The target is 4-carboxymuconolactone decarboxylase from Actinomycetes.

Target sequence: MTSGTDNGYLDGDQLRRDIMGDGWVDRSNSGSTDALAHFSQLAGLHAWNAFWARPGLELRIRSALTIGAMTAMEATDELSTHIQGSLRCGLLNPEEIREVLLHLIPYLGFLRVRQAIVVVNDILAEAEASGSASPGAN

Starting minibinder sequence: SDDDEDEELEEELDPEQKEAMEKSVEKLEELVKDVPKEEVKEVAKEFEKSKFATFRLFAKMFKKKYPKYA

All structures and binding effects described here are computed, not measured.

## Design 1: p.Glu16His

Introduced into the starting binder, p.Glu16His produces a predicted gain in binding. Glu16, in binder helix 2, has no stable contact with the target, whereas His16 rests against target Tyr9 and hydrogen-bonds to the backbone of target Asn49. Binder Asp14 also gains a hydrogen bond to target Tyr9 and a salt bridge to target Arg54. The imidazole probably suits this site by combining a flat packing surface with hydrogen-bonding nitrogens. This design becomes the baseline.

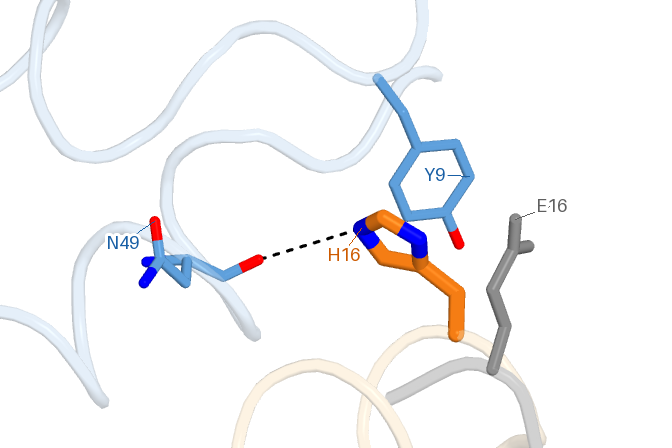
p.Glu16His beside target Tyr9 and Asn49 (blue), with the old binder overlaid on the new pose, the old side chain in gray and the new one in orange. Only one of the repeated predictions is pictured each time, with dashes for its possible hydrogen bonds; some don't hold up in repeat predictions, and the text doesn't count them.

## Design 2: p.Phe52Tyr

The mutation p.Phe52Tyr appears detrimental to predicted binding and is not kept. Phe52, in a binder loop, lies against target Met70, Met73, Ala75 and Glu78. With tyrosine there, the binder cannot be placed reliably. The added hydroxyl may be poorly accommodated in this largely nonpolar patch.

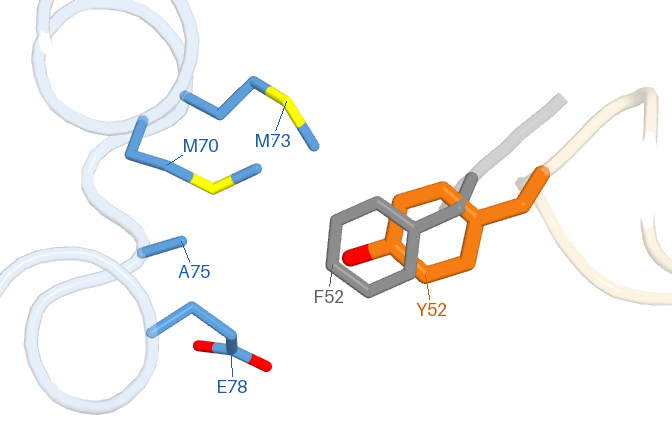
p.Phe52Tyr with target Met70, Met73, Ala75 and Glu78.

## Design 3: p.Ala20Ile

The p.Ala20Ile variant is predicted to bind about as well as the baseline, which stays unchanged. Ala20, in binder helix 2, contacts target Asn49 and Ala50, and the larger isoleucine also reaches target Tyr9. Elsewhere, binder Thr54 gains a hydrogen bond to target His46, while binder Asp14 loses its bond to target Tyr9. These changes may offset one another.

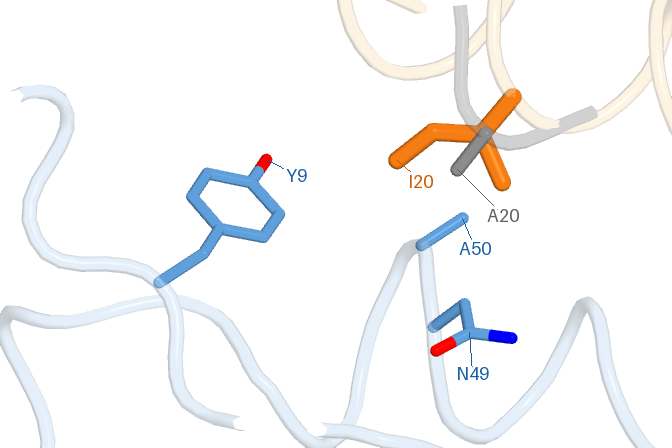
p.Ala20Ile with target Tyr9, Asn49 and Ala50.

## Design 4: p.Val35Lys

With p.Val35Lys swapped in, the binder ends up weaker in the prediction, so valine stays. Val35, in the loop between binder helices 2 and 3, only grazes target Asp34 and Ala35, and the lysine variant has no dependable bound structure. Such marginal contacts do not explain the loss, although valine might help support the binder's own fold.

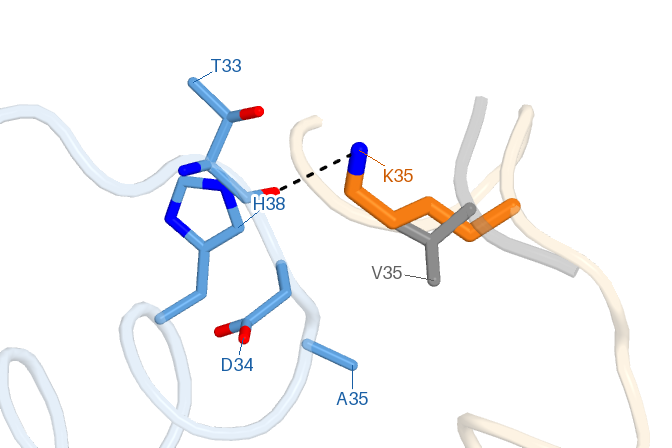
p.Val35Lys with target Thr33, Asp34, Ala35 and His38.

## Design 5: p.Leu31Tyr

Introduced into the baseline, p.Leu31Tyr produces a loss in computed binding and is dropped. Leu31, in binder helix 2, sits against target His38. Tyrosine keeps that contact and adds target Leu42, while binder Phe58 picks up target Phe39. The contacts do not account for the result, which shows that a more extensive interface need not be a more favorable one.

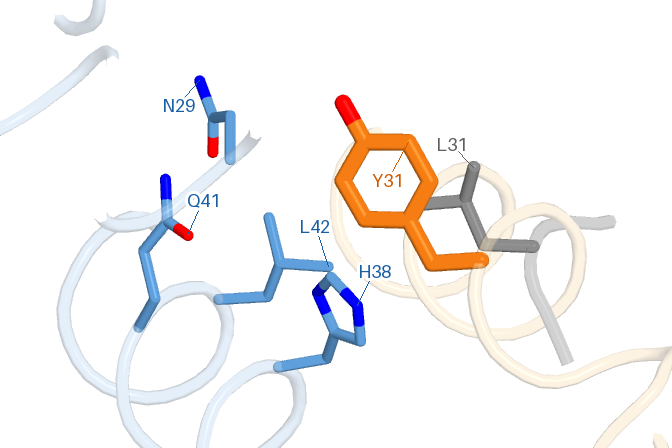
p.Leu31Tyr with target Asn29, His38, Gln41 and Leu42.

## Design 6: p.Phe47Trp

The mutation p.Phe47Trp appears strongly detrimental to modelled binding and is rejected. Phe47, in binder helix 3, fits against Phe39, Ser40 and Ala43 on a target helix. The tryptophan variant has no reliable placement. The small target residues Ser40 and Ala43 allow a ring to approach closely, and the bulkier indole may not fit the same space.

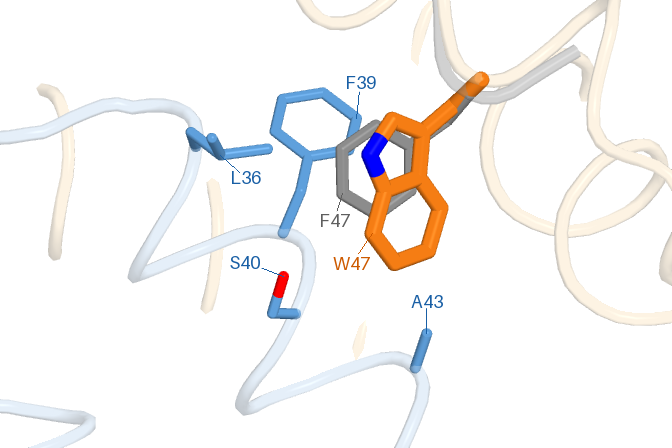
p.Phe47Trp with target Leu36, Phe39, Ser40 and Ala43.

## Design 7: p.Phe47Lys

The p.Phe47Lys variant is predicted to bind far worse, and the baseline stands. The binder gives up the ring that meets target Phe39, Ser40 and Ala43, and its position again becomes uncertain. A flexible, charged chain is probably costly to bury here. Together with the tryptophan result, this suggests that the site needs both the shape and the nonpolar character of phenylalanine.

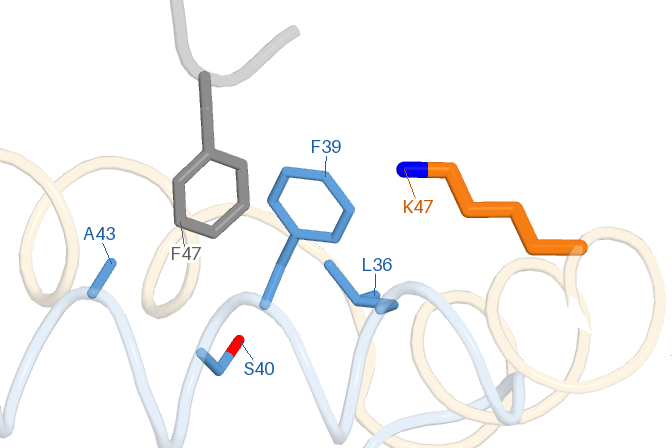
p.Phe47Lys overlaid on the earlier design's pose, with target Leu36, Phe39, Ser40 and Ala43.

## Design 8: p.Phe55Tyr

Swapping in p.Phe55Tyr leaves a weaker predicted binder, which is not carried forward. At this position in binder helix 4, both rings lie over target Ala43 and Gly44, so no lost contact explains the outcome. Neither target residue has a polar side chain, and the hydroxyl may shed water without finding a hydrogen-bond partner.

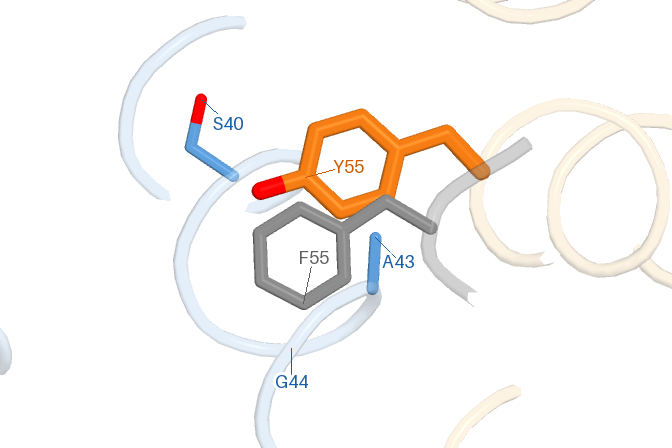
p.Phe55Tyr with target Ser40, Ala43 and Gly44.

## Design 9: p.Phe58Met

Placed in the baseline, p.Phe58Met produces a predicted loss in binding and is discarded. Met58, in binder helix 4, retains the phenylalanine's contacts with target Leu42 and Ala43. However, binder Phe47 loses target Ala43, and binder Phe55 loses target Gly44. The rigid ring may brace these other phenylalanines better than a flexible methionine can.

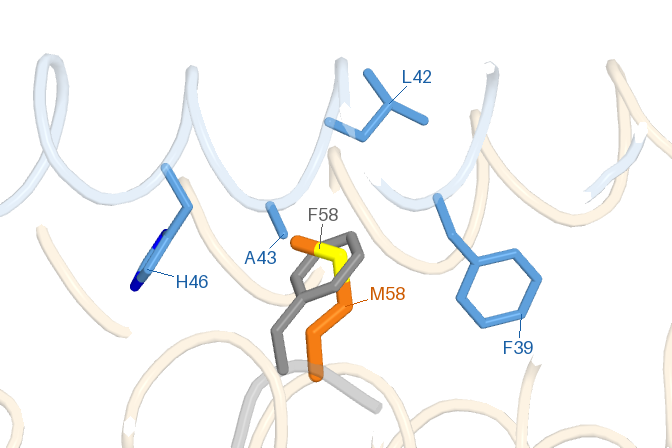
p.Phe58Met with target Phe39, Leu42, Ala43 and His46.

## Design 10: p.His16Tyr

The mutation p.His16Tyr appears detrimental to computed binding, so histidine remains. Binder His16 contacts target Tyr9 and hydrogen-bonds to the target Asn49 backbone, whereas the tyrosine variant yields no trustworthy complex. An aromatic ring alone seems insufficient, perhaps because the longer tyrosine puts its polar group in an unsuitable place.

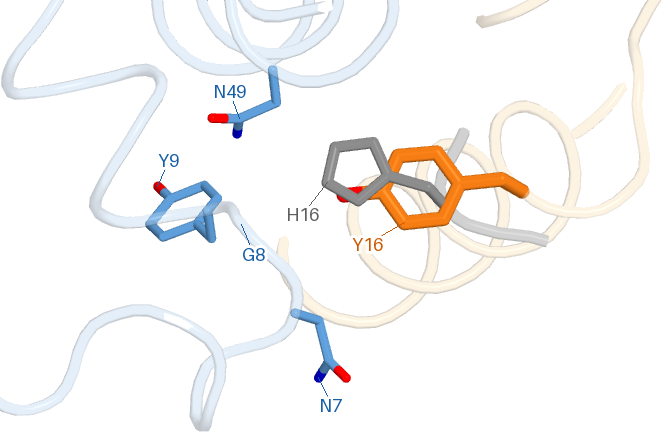
p.His16Tyr with target Asn7, Gly8, Tyr9 and Asn49.

## Design 11: positions 28, 31, 44 and 55

The p.Leu28Ala + p.Leu31Ile + p.Ala44Arg + p.Phe55Tyr variant is expected to bind worse and is not retained. In binder helix 2, shortening Leu28 removes its contact with target His38 but preserves those with Phe39 and Leu42. Binder Ile31 keeps target His38 and adds Ala35 and Leu42. In binder helix 3, Arg44 loses the alanine's contact with target Phe39, while binder Tyr55 still covers target Ala43 and Gly44. Although p.Phe55Tyr is unfavorable alone, each mutation's share of this loss is unresolved.

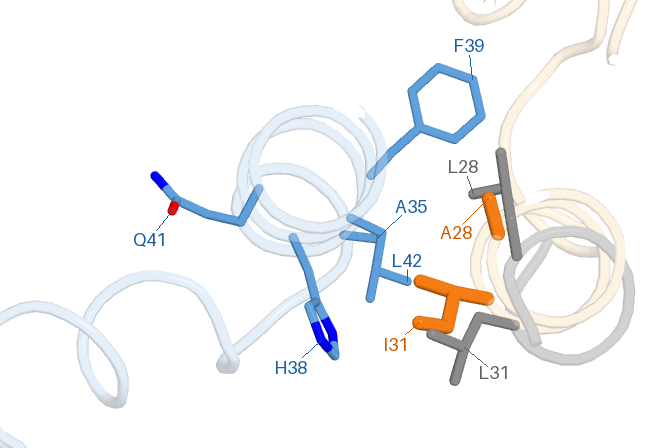
p.Leu28Ala + p.Leu31Ile with target Ala35, His38, Phe39, Gln41 and Leu42.

## Design 12: p.Leu31Ile

With only p.Leu31Ile swapped in, the binder ends up much weaker in the prediction, and leucine is kept. Binder Leu31 meets target His38, but this variant cannot be positioned with confidence. Isoleucine branches closer to the backbone and may disturb helix packing. The same residue does contact the target in design 11, so its effect seems to depend on its surroundings.

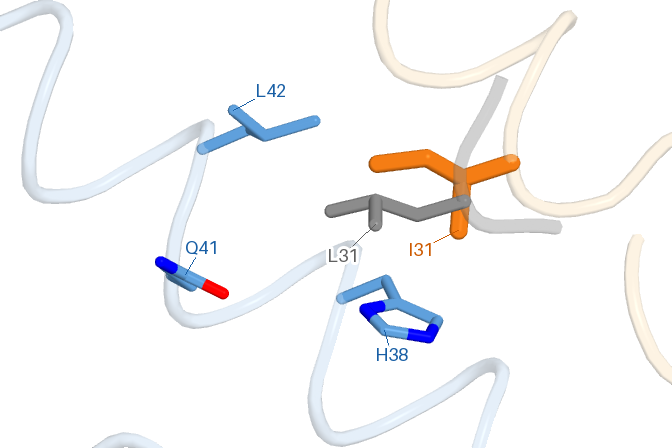
p.Leu31Ile with target His38, Gln41 and Leu42.

## Design 13: positions 13, 20, 36 and 46

Introduced into the baseline, p.Leu13Val + p.Ala20Ile + p.Pro36Ser + p.Glu46Lys produces a large predicted gain in binding, and all four mutations are carried forward. Binder Ile20 adds target Tyr9 and His46 to the alanine's contacts with Asn49 and Ala50. Val13, in binder helix 1, gives up a faint contact with target Phe51. Binder loop position 36 has no stable target contact before or after, and Lys46 in binder helix 3 newly brushes target Leu36. Binder His16 also gains a hydrogen bond to target Asn7.

The broader packing of Ile20 may contribute, but that mutation is neutral alone in design 3. The gain therefore seems to require one or more of the others.

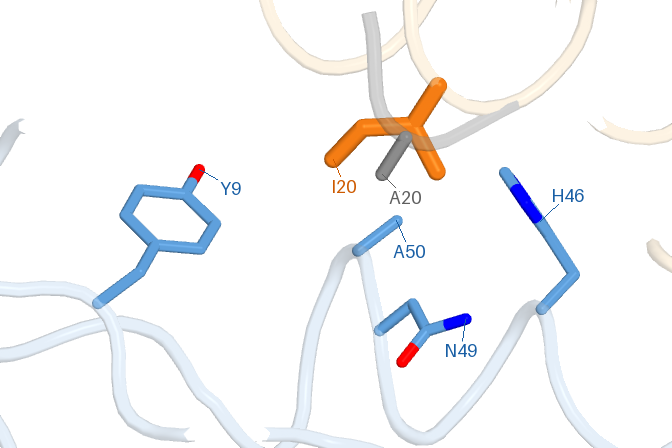
p.Ala20Ile with target Tyr9, His46, Asn49 and Ala50.

## Design 14: positions 14, 46, 47 and 55

The combination p.Asp14Ala + p.Lys46Tyr + p.Phe47Tyr + p.Phe55Tyr appears strongly detrimental to predicted binding and is rejected. Binder loop residue 14 loses its salt bridge to target Arg54, and binder residue 46 its light contact with target Leu36. Binder Tyr47 keeps target Leu36, Phe39 and Ser40 but loses Ala43, while binder Tyr55 keeps the phenylalanine's contacts. Removing a charge pair and adding hydroxyls to a nonpolar interface could both be costly, but the effects cannot be separated.

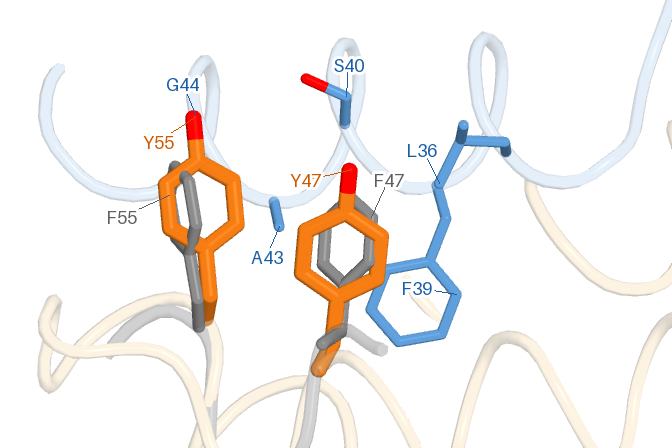
p.Phe47Tyr + p.Phe55Tyr with target Leu36, Phe39, Ser40, Ala43 and Gly44.

## Design 15: p.Val40Ala

The p.Val40Ala variant is computed to bind far worse, so valine stays. Val40, in binder helix 3, presses against target Phe39, which alanine scarcely reaches. Farther away, binder Lys51 loses target Met73 and binder Phe52 loses target Met70. Removing two methyl groups probably loosens the packing around target Phe39 and may shift how the binder sits.

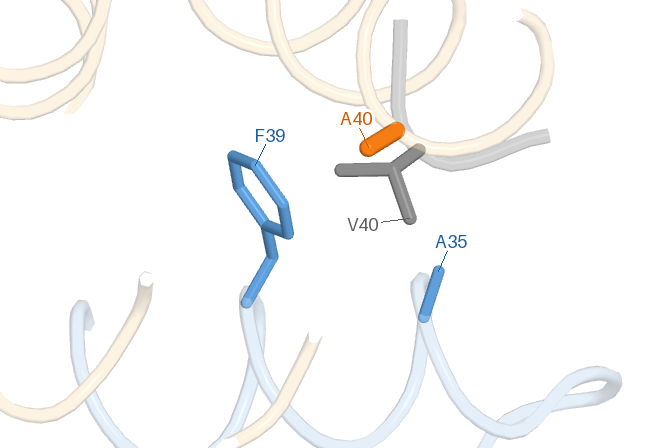
p.Val40Ala with target Ala35 and Phe39.

## Design 16: positions 12, 16, 44 and 55

Swapping in p.Glu12Asn + p.His16Glu + p.Ala44Leu + p.Phe55Ala leaves a much weaker predicted binder, and the baseline holds. Glu12, in binder helix 1, has no persistent target contact. Binder His16 meets target Asn7 and Tyr9, binder Ala44 meets target Phe39, and binder Phe55 covers target Ala43 and Gly44. The variant's pose is too uncertain to assign contacts. Reversing the mutation of design 1, crowding target Phe39 and removing a ring are all plausible causes, and none is isolated here.

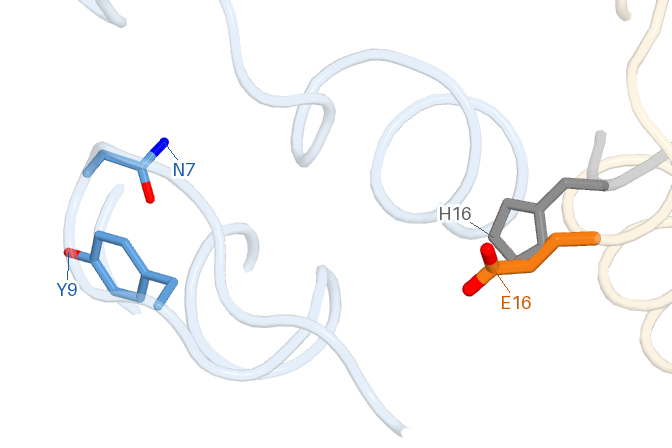
p.His16Glu with target Asn7 and Tyr9.

## Design 17: p.Gln17Gly

Introduced into the baseline, p.Gln17Gly produces a predicted gain in binding and is kept. Gln17, in binder helix 2, contacts target Ala50 and Phe51 and hydrogen-bonds to the Ala50 backbone. Glycine only skims target His46 and Ala50. Elsewhere, binder Glu39 gains a hydrogen bond to the target Asp34 backbone and binder Lys51 forms a salt bridge with target Glu78, although binder Phe52 loses target Ala75. The local contacts do not explain the gain, but removing the side chain may let the binder settle into these distant polar interactions.

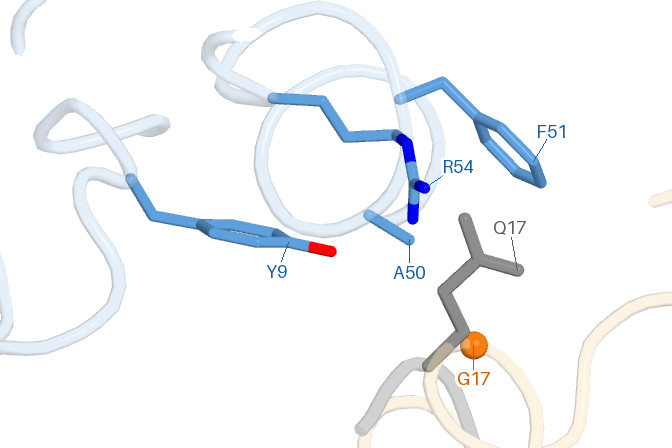
p.Gln17Gly with target Tyr9, Ala50, Phe51 and Arg54.

## Final design and target preferences

Design 17 is the best overall, with a confidently modelled interface and far better predicted binding than the start. It carries p.Leu13Val + p.Glu16His + p.Gln17Gly + p.Ala20Ile + p.Pro36Ser + p.Glu46Lys.

Final sequence: SDDDEDEELEEEVDPHGKEIMEKSVEKLEELVKDVSKEEVKEVAKKFEKSKFATFRLFAKMFKKKYPKYA

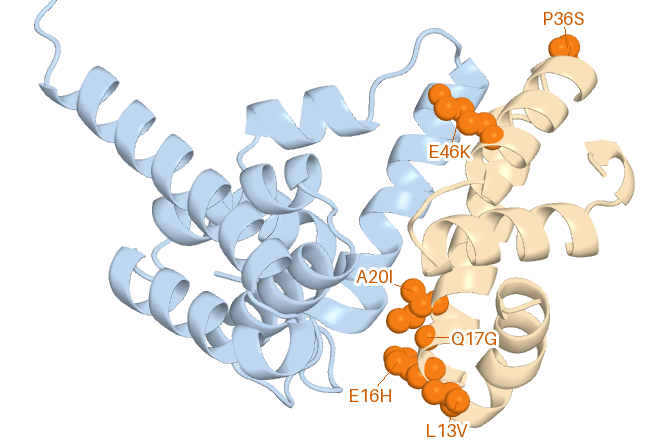
The final complex, with the target in pale blue, the binder in pale orange and side chains that differ from the start as orange spheres.

The predictions favor a closely fitted nonpolar face against the target helix bearing His38, Phe39, Leu42 and Ala43. On the binder, this means leucine at 31, valine at 40 and phenylalanine at 47, 55 and 58, with Leu28, Val43, Ala44 and Phe62 also surrounding target Phe39. Phenylalanine is likewise preferred at binder position 52, beside target Met73, as is valine at binder loop position 35.

The predicted gains come from outside this core. They favor a compact, hydrogen-bonding histidine at binder position 16 near target Tyr9, glycine at 17, and isoleucine at 20 together with its companion mutations. Binder Glu39 and Lys51 supply polar links to the target Asp34 backbone and Glu78, respectively. Within the binder's core contacts, the predictions argue against adding hydroxyls to the phenylalanines, placing extra bulk or charge at 47, replacing the ring at 58 with a flexible chain, reshaping Leu31 or shrinking Val40.